User: The target is a Cyanophyceae SMP-30/gluconolactonase/LRE family protein: MALRNGLSSLNLATEVVTPILDVEADKPHNRFNDGKCDSAGRFWFGSMCTTGQQGCLYRYSATDGLTHMQTGLTISNGLGWSPDDRTFYLTDSPLQKIFAYDFDATTGNIENRRTFIDLTHESFFPDGLTLDAEGCLWVAMWDGWCVVRFDPNGQEMERVQLPVQRPTSCTFGCPLDSPLGDNTPNSLYITSASVGLSEAEIQDSFLSGDVFSVETHTEGLPNYRFREATQDTEQGTSIGKALL
The starting design is a 69-residue minibinder: MSDLPEYYYFYLNEDGELVISTEPPTDGSIYTAVKRRYLMRRLENLKARFPGLDVDAAIQRFLDSEDAN

Predicted complex (target, then binder):
């Protein structure tokens, strides 16, 4: 998991947090998102900066360590991969853009960054995102009162209108193979925030901060776990148990 | 009519029945606004995914309301 001061592991049984690596120690105002694993178990996470384009996208693996994937971001929030593992998507919220990259699942490399969705003419900001099994993006729209679904060409398909002003992220329910036995792969869960709203805005959005559940006609993608090192070293063993 | 709606609105009424409309609900209900180009795909997916939801009845009620106008 990514914390304010870098990358750490959490043992779920003991609740012990073990630091792995300091990241961006020279940028004390940056914060990290929760990150996601790709299909090969590499952990991807980004930083956010409220005062400029100093955020970065990182990839961490047990074999390669930390890799800088992209610099010059404002807020690196939503990220995810197409079902065919050929496209990587990344939200930069203040830029009001979602980028697409060509993704190589074998190496974990990204290249050919392009603007996939441009929302610069809207009054709202893209935040967390998730992919469905049809390769469509579902994007929480901060200040937009909605989650929007986009096709693989970046065209809007539908909007889920919500009674909250600041949706922050969305995700589909656990796959059928979830350890928790949660079998809601068609349920879209939507988080929201009330931070920074006036008293009048909170009154208009009285459920702000709540989690919403919406039944959909499509399924999410599998949640991948961080890949542990195959050799039992102190470094490899400590990483793999806590990243989910 | 040359000015077809850009969006069609999908929500559940208080009886749990699907409503399809050219106007959004006014009671603060969660709803989906579906782009016209994807309307037929949305209907097919709803029928396949939610067999207990009577999508054909909702379509018929929608068509009946449009014919009355």
How does it sit on the target?

Expert: It has no reliably predicted placement. All structures and binding effects discussed here come from computation, not measurement.

User: Would p.Ala33Tyr with p.Lys35Asn, both in the binder's third strand, make binding worse or better?

Expert: Neither original residue has assignable contacts, and the prediction is worse. The variant also lacks a dependable pose, so contacts cannot explain why.

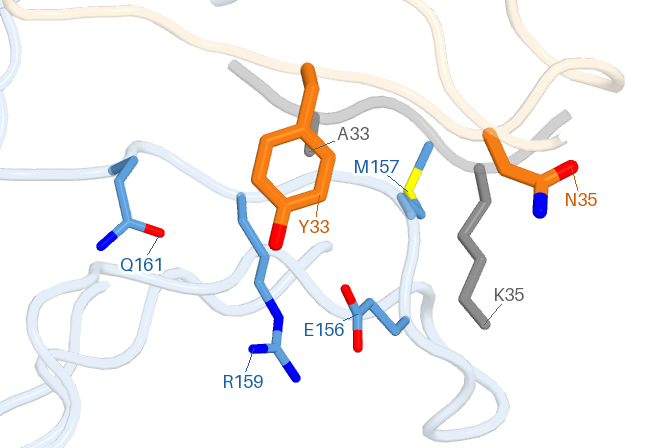
Mutations p.Ala33Tyr and p.Lys35Asn, with old side chains gray, new ones orange, and target Glu156, Met157, Arg159 and Gln161 blue. Here and below, any dashes link polar atoms that lie close in one sampled model; only those that persist from model to model count as bonds in the text.

User: Is p.Ala33Ser alone likely to hurt the interaction?

Expert: Yes, it likely does. Serine adds a hydroxyl, but with the binder still unplaced, the cause is unclear. The starting sequence remains the working design.

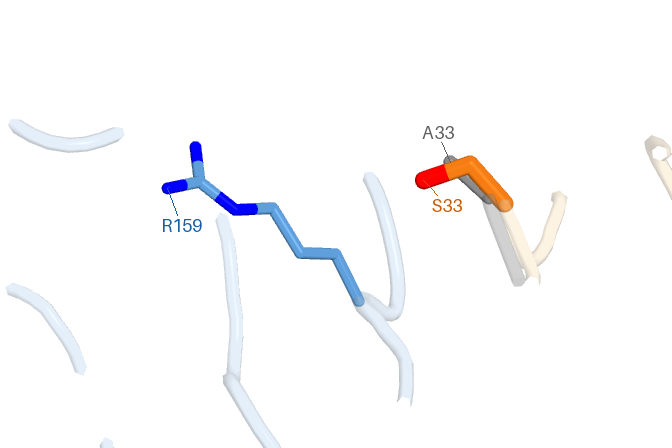
Mutation p.Ala33Ser with target Arg159.

User: What is expected from p.Thr32Val with p.Lys35Pro, in that same unplaced strand?

Expert: Decline. No clear pose emerges. Proline lacks the backbone NH used in strand pairing, which might matter, but its effect is not isolated.

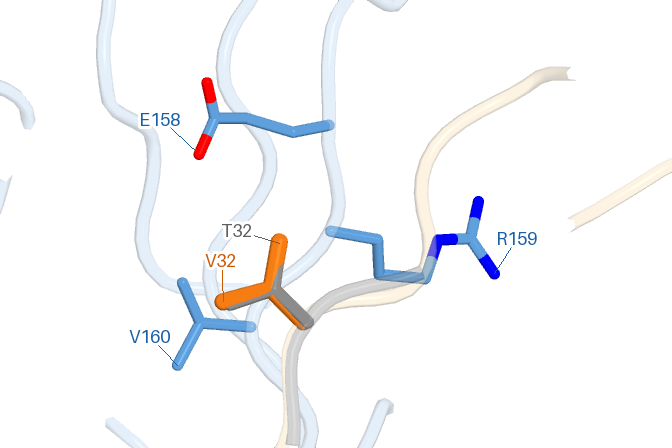
Mutation p.Thr32Val with target Glu158, Arg159 and Val160.

User: Does p.Thr32Trp strengthen binding?

Expert: The threonine has no established partner, and yes, replacing it greatly strengthens predicted binding. The binder now has a defined pose, with Trp32 against target Trp138, Glu158, Val160, Val214 and Thr216. The broad indole ring probably anchors it on this largely nonpolar patch. This becomes the working design.

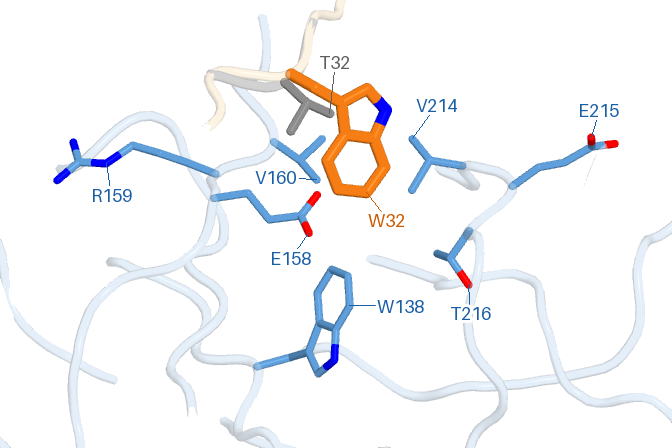
Mutation p.Thr32Trp with target Trp138, Glu158, Val160, Val214 and Thr216.

User: Binder Ile30, in a loop, rests on target Leu162 and Pro163. Binder Lys35 touches target Glu156 and Met157, sharing a backbone hydrogen bond with the latter. Would p.Ile30Lys with p.Lys35Tyr bind worse or better?

Expert: Far worse, by prediction, and the pose becomes uncertain. Placing a charge against nonpolar residues may be costly, though either mutation could be responsible.

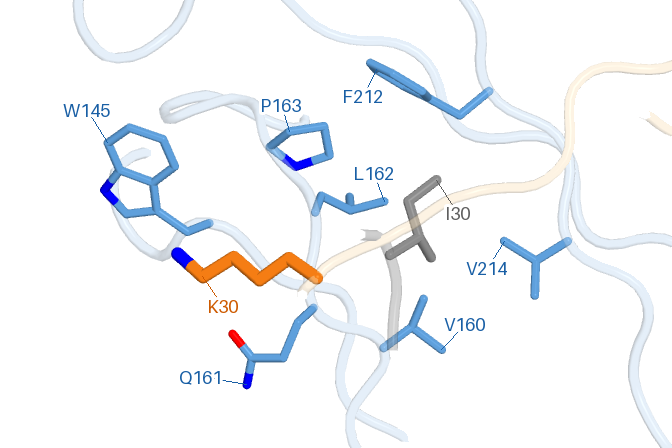
Mutation p.Ile30Lys with target Leu162, Pro163 and Phe212.

User: Binder loop residue Arg37 touches target Gln155, while Arg41, in the binder's first helix, grazes target Met157. Is p.Arg37Thr with p.Arg41Glu likely to hurt?

Expert: No, it is predicted to help, and both mutations join the working design. Thr37 has no lasting contact, and Glu41 sits near the like-charged target Glu134. Binder Tyr38 switches its hydrogen bond from target Asp151 to Arg149 and gains contact with Glu158, while binder Arg49 loses a hydrogen bond to target Asn186. These mixed changes do not clearly explain the gain.

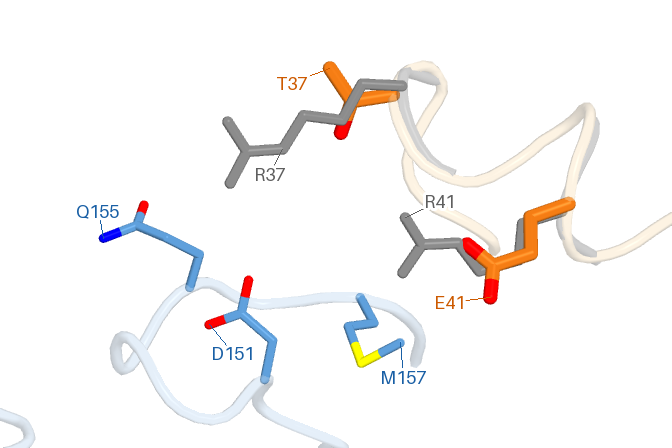
Mutations p.Arg37Thr and p.Arg41Glu with target Asp151, Gln155 and Met157.

User: Binder strand residue Tyr31 lies against target Gln161, with their backbones hydrogen-bonded, and binder helix residue Arg49 touches target His217. Describe the predicted effect of p.Tyr31Trp with p.Arg49Asp.

Expert: Decline. It is steep, and no trustworthy pose remains. Tryptophan may disturb the strand pairing, or aspartate may be too short to reach the histidine.

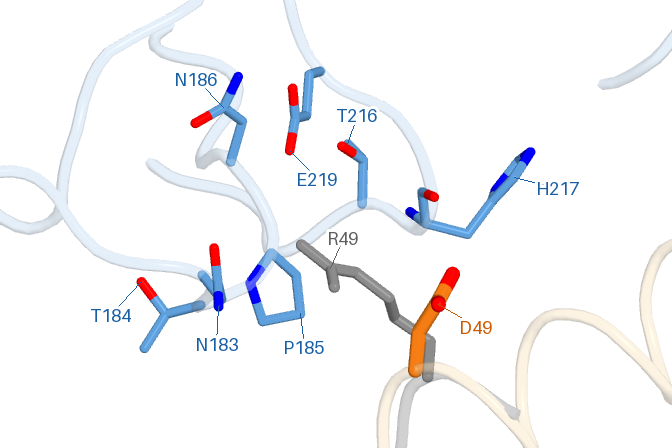
Mutation p.Arg49Asp with target Asn186, Thr216, His217 and Glu219.

User: Does p.Ile30Tyr with p.Trp32His strengthen binding?

Expert: Ile30 currently touches target Leu162, Pro163 and Phe212, and Trp32 covers the patch around target Val160. Without them, predicted binding gets much weaker and the placement is lost. The smaller, more polar histidine probably covers that patch poorly, although tyrosine's bulk could contribute.

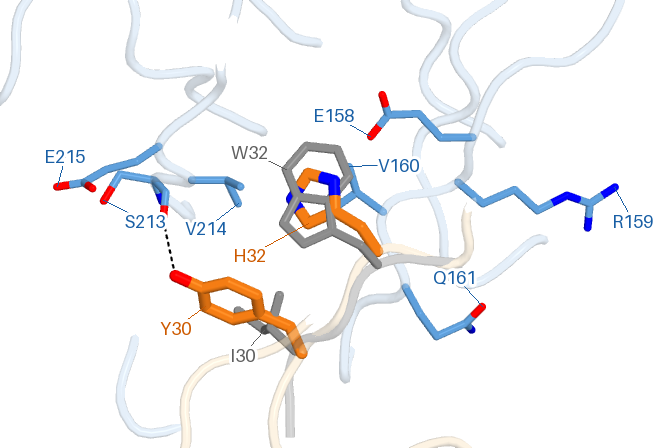
Mutations p.Trp32His and p.Ile30Tyr with target Glu158, Val160, Gln161 and Val214.

User: Binder Ala33 forms a backbone hydrogen bond with target Arg159, and binder loop residue Phe50 leans on target Glu215. Would p.Ala33Tyr with p.Phe50Arg be worse or better?

Expert: Much worse in the model, with no settled pose. Every replacement of Ala33 so far accompanies a decline, suggesting that a small nonpolar side chain suits it, but losing Phe50 may also matter.

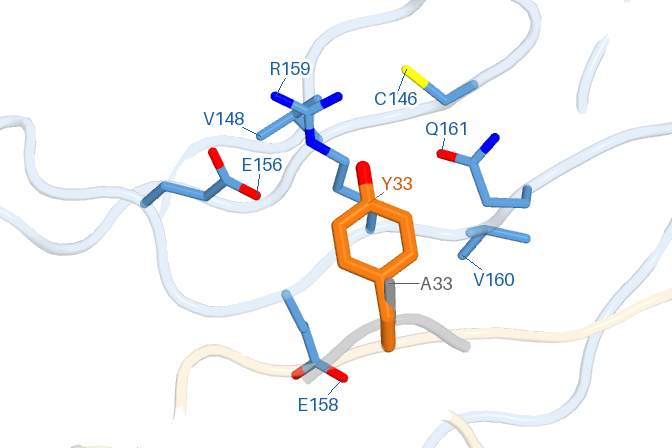
Mutation p.Ala33Tyr, overlaid on the earlier pose, with target Glu158, Arg159 and Val160.

User: Binder helix residues Asn45 and Arg49 both meet target His217. Is p.Asn45Gln with p.Arg49Trp likely to hurt?

Expert: Yes, severe harm is predicted, and the binder can no longer be placed reliably. A longer amide and a bulky ring together may crowd the histidine.

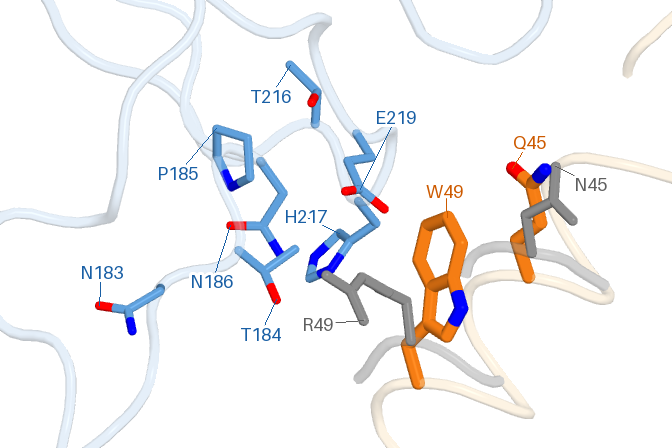
Mutations p.Arg49Trp and p.Asn45Gln with target Asn186, Thr216 and His217.

User: What verdict describes the prediction for p.Ile30Asn, which replaces the side chain on target Leu162, Pro163 and Phe212?

Expert: Decline. The drop is large and leaves the pose unresolved. This mutation isolates position 30, and together with the lysine and tyrosine variants it suggests that this greasy surface prefers a compact hydrophobic partner.

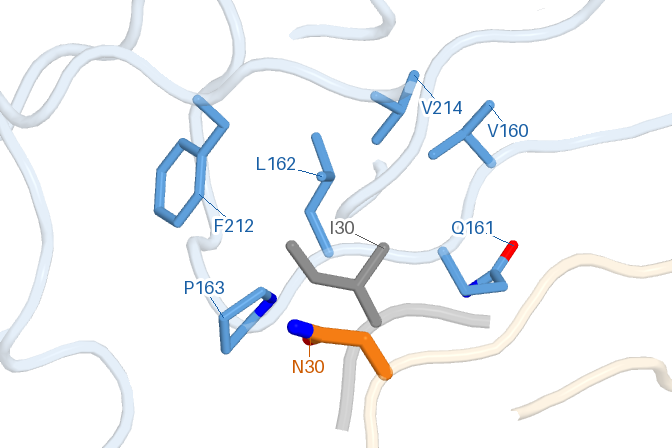
Mutation p.Ile30Asn, overlaid on the earlier pose, with target Leu162, Pro163 and Phe212.

User: Tyr7, in the binder's first strand, touches and hydrogen-bonds to target Glu156, and binder Asn45 contacts target His217. Does p.Tyr7Ile with p.Asn45Ser strengthen binding?

Expert: No, computed binding gets far weaker. Ser45 still reaches the histidine, but Ile7 makes no steady contact. Binder Tyr38 also leaves target Arg149 and Glu158 for Asp151. Losing Tyr7's ring and hydroxyl is a plausible cause, though not an isolated one.

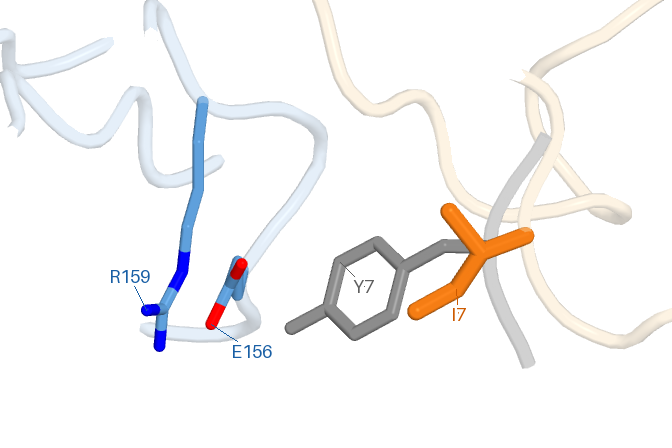
Mutation p.Tyr7Ile with target Glu156 and Arg159.

User: Would p.Met40Glu with p.Arg49Tyr make binding worse or better?

Expert: Both sit in the first helix, where Met40 has no persistent target contact and Arg49 touches target His217. The prediction is better, and the working design takes both. Glu40 also lacks a steady partner, while Tyr49 lies against target Thr216 and His217 and hydrogen-bonds to the histidine. Binder Ala48 now meets that histidine too, binder Pro51 replaces Phe50 against target Glu215, and binder Tyr38 trades target Arg149 and Glu158 for Asp151. Tyrosine's ring and hydroxyl plausibly improve the fit, but the two mutations cannot be separated.

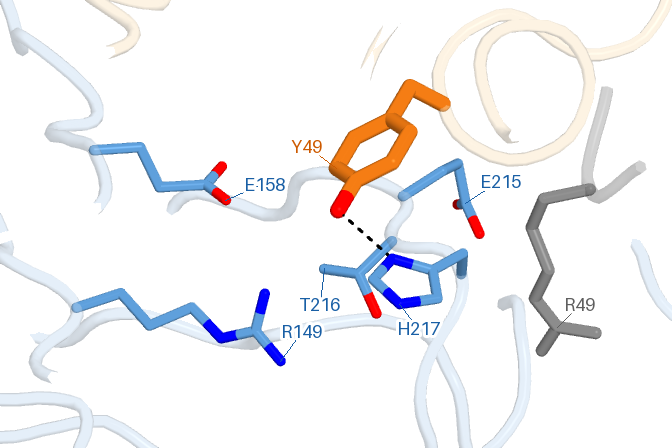
Mutation p.Arg49Tyr, with the old binder overlaid on the new pose, and target Glu215, Thr216 and His217.

User: Binder Val34, in the third strand, only brushes target Met157 and Glu158. Sum up the expected effect of p.Val34Arg.

Expert: Decline. It is large, even though Arg34 forms a salt bridge with target Glu158. Binder Arg42 gives up that glutamate for target Glu134, binder Glu41 is no longer near Glu134, and binder Tyr38 loses its hydrogen bond to target Asp151. The new bridge may simply displace an existing one while sacrificing valine, a good strand former.

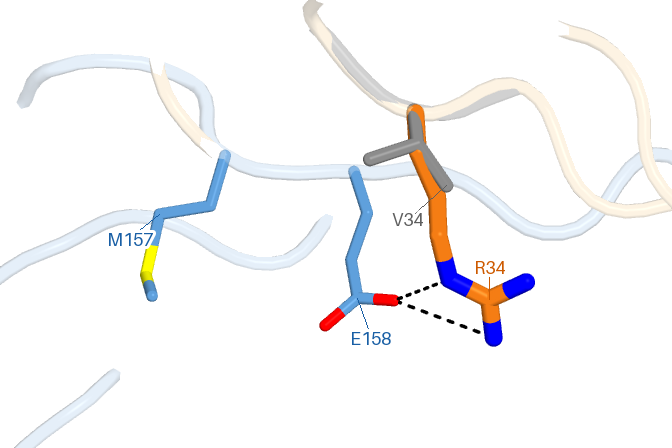
Mutation p.Val34Arg with target Met157 and Glu158.

User: Does p.Arg42Ala with p.Tyr49Arg strengthen binding?

Expert: From the helix, Arg42 forms a salt bridge with target Glu158, and Tyr49 engages target Thr216 and His217. Replacing them greatly weakens predicted binding and leaves no credible pose. Earlier designs hold a pose with Arg49, so the missing salt bridge is a reasonable suspect.

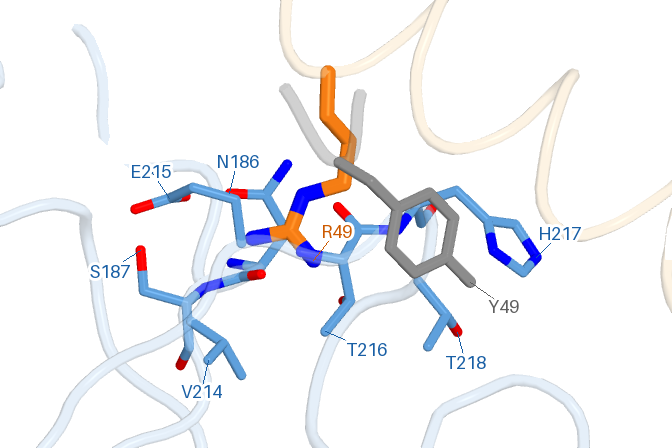
Mutation p.Tyr49Arg, overlaid on the earlier pose, with target Glu215, Thr216 and His217.

User: Which design is best overall?

Expert: The one carrying p.Thr32Trp, p.Arg37Thr, p.Met40Glu, p.Arg41Glu and p.Arg49Tyr. It has a confidently modelled interface and is predicted to bind far better than the start: MSDLPEYYYFYLNEDGELVISTEPPTDGSIYWAVKRTYLEERLENLKAYFPGLDVDAAIQRFLDSEDAN

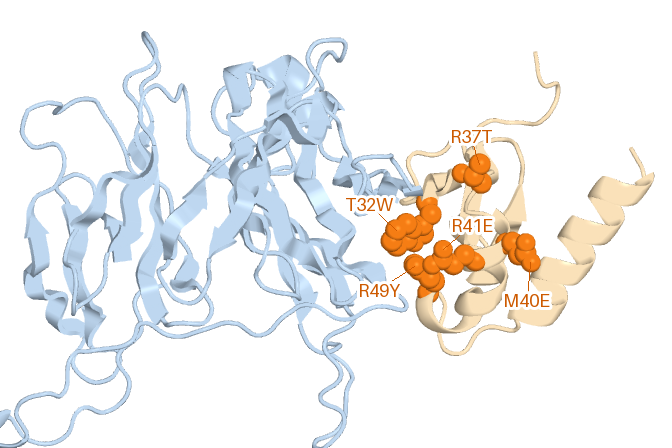
The final complex, with the target pale blue, the binder pale orange and mutated side chains as orange spheres.

User: What does this target want from a binder?

Expert: The predictions favor a binder strand whose positions 31, 33 and 35 pair with the backbone of target Gln161, Arg159 and Met157. The best-supported side chains are a large aromatic, Trp32, on the patch around target Trp138, Val160 and Val214, and an aliphatic Ile30 on target Leu162, Pro163 and Phe212.

With less certainty, since these change only in pairs, they favor hydrogen-bonding tyrosines at binder positions 7 and 49, facing target Glu156 and His217, and a positive Arg42 facing target Glu158.

They argue against polar residues at binder position 30, smaller ones at 32, larger ones at 33, and arginine at 34, whose new salt bridge comes with much weaker predicted binding.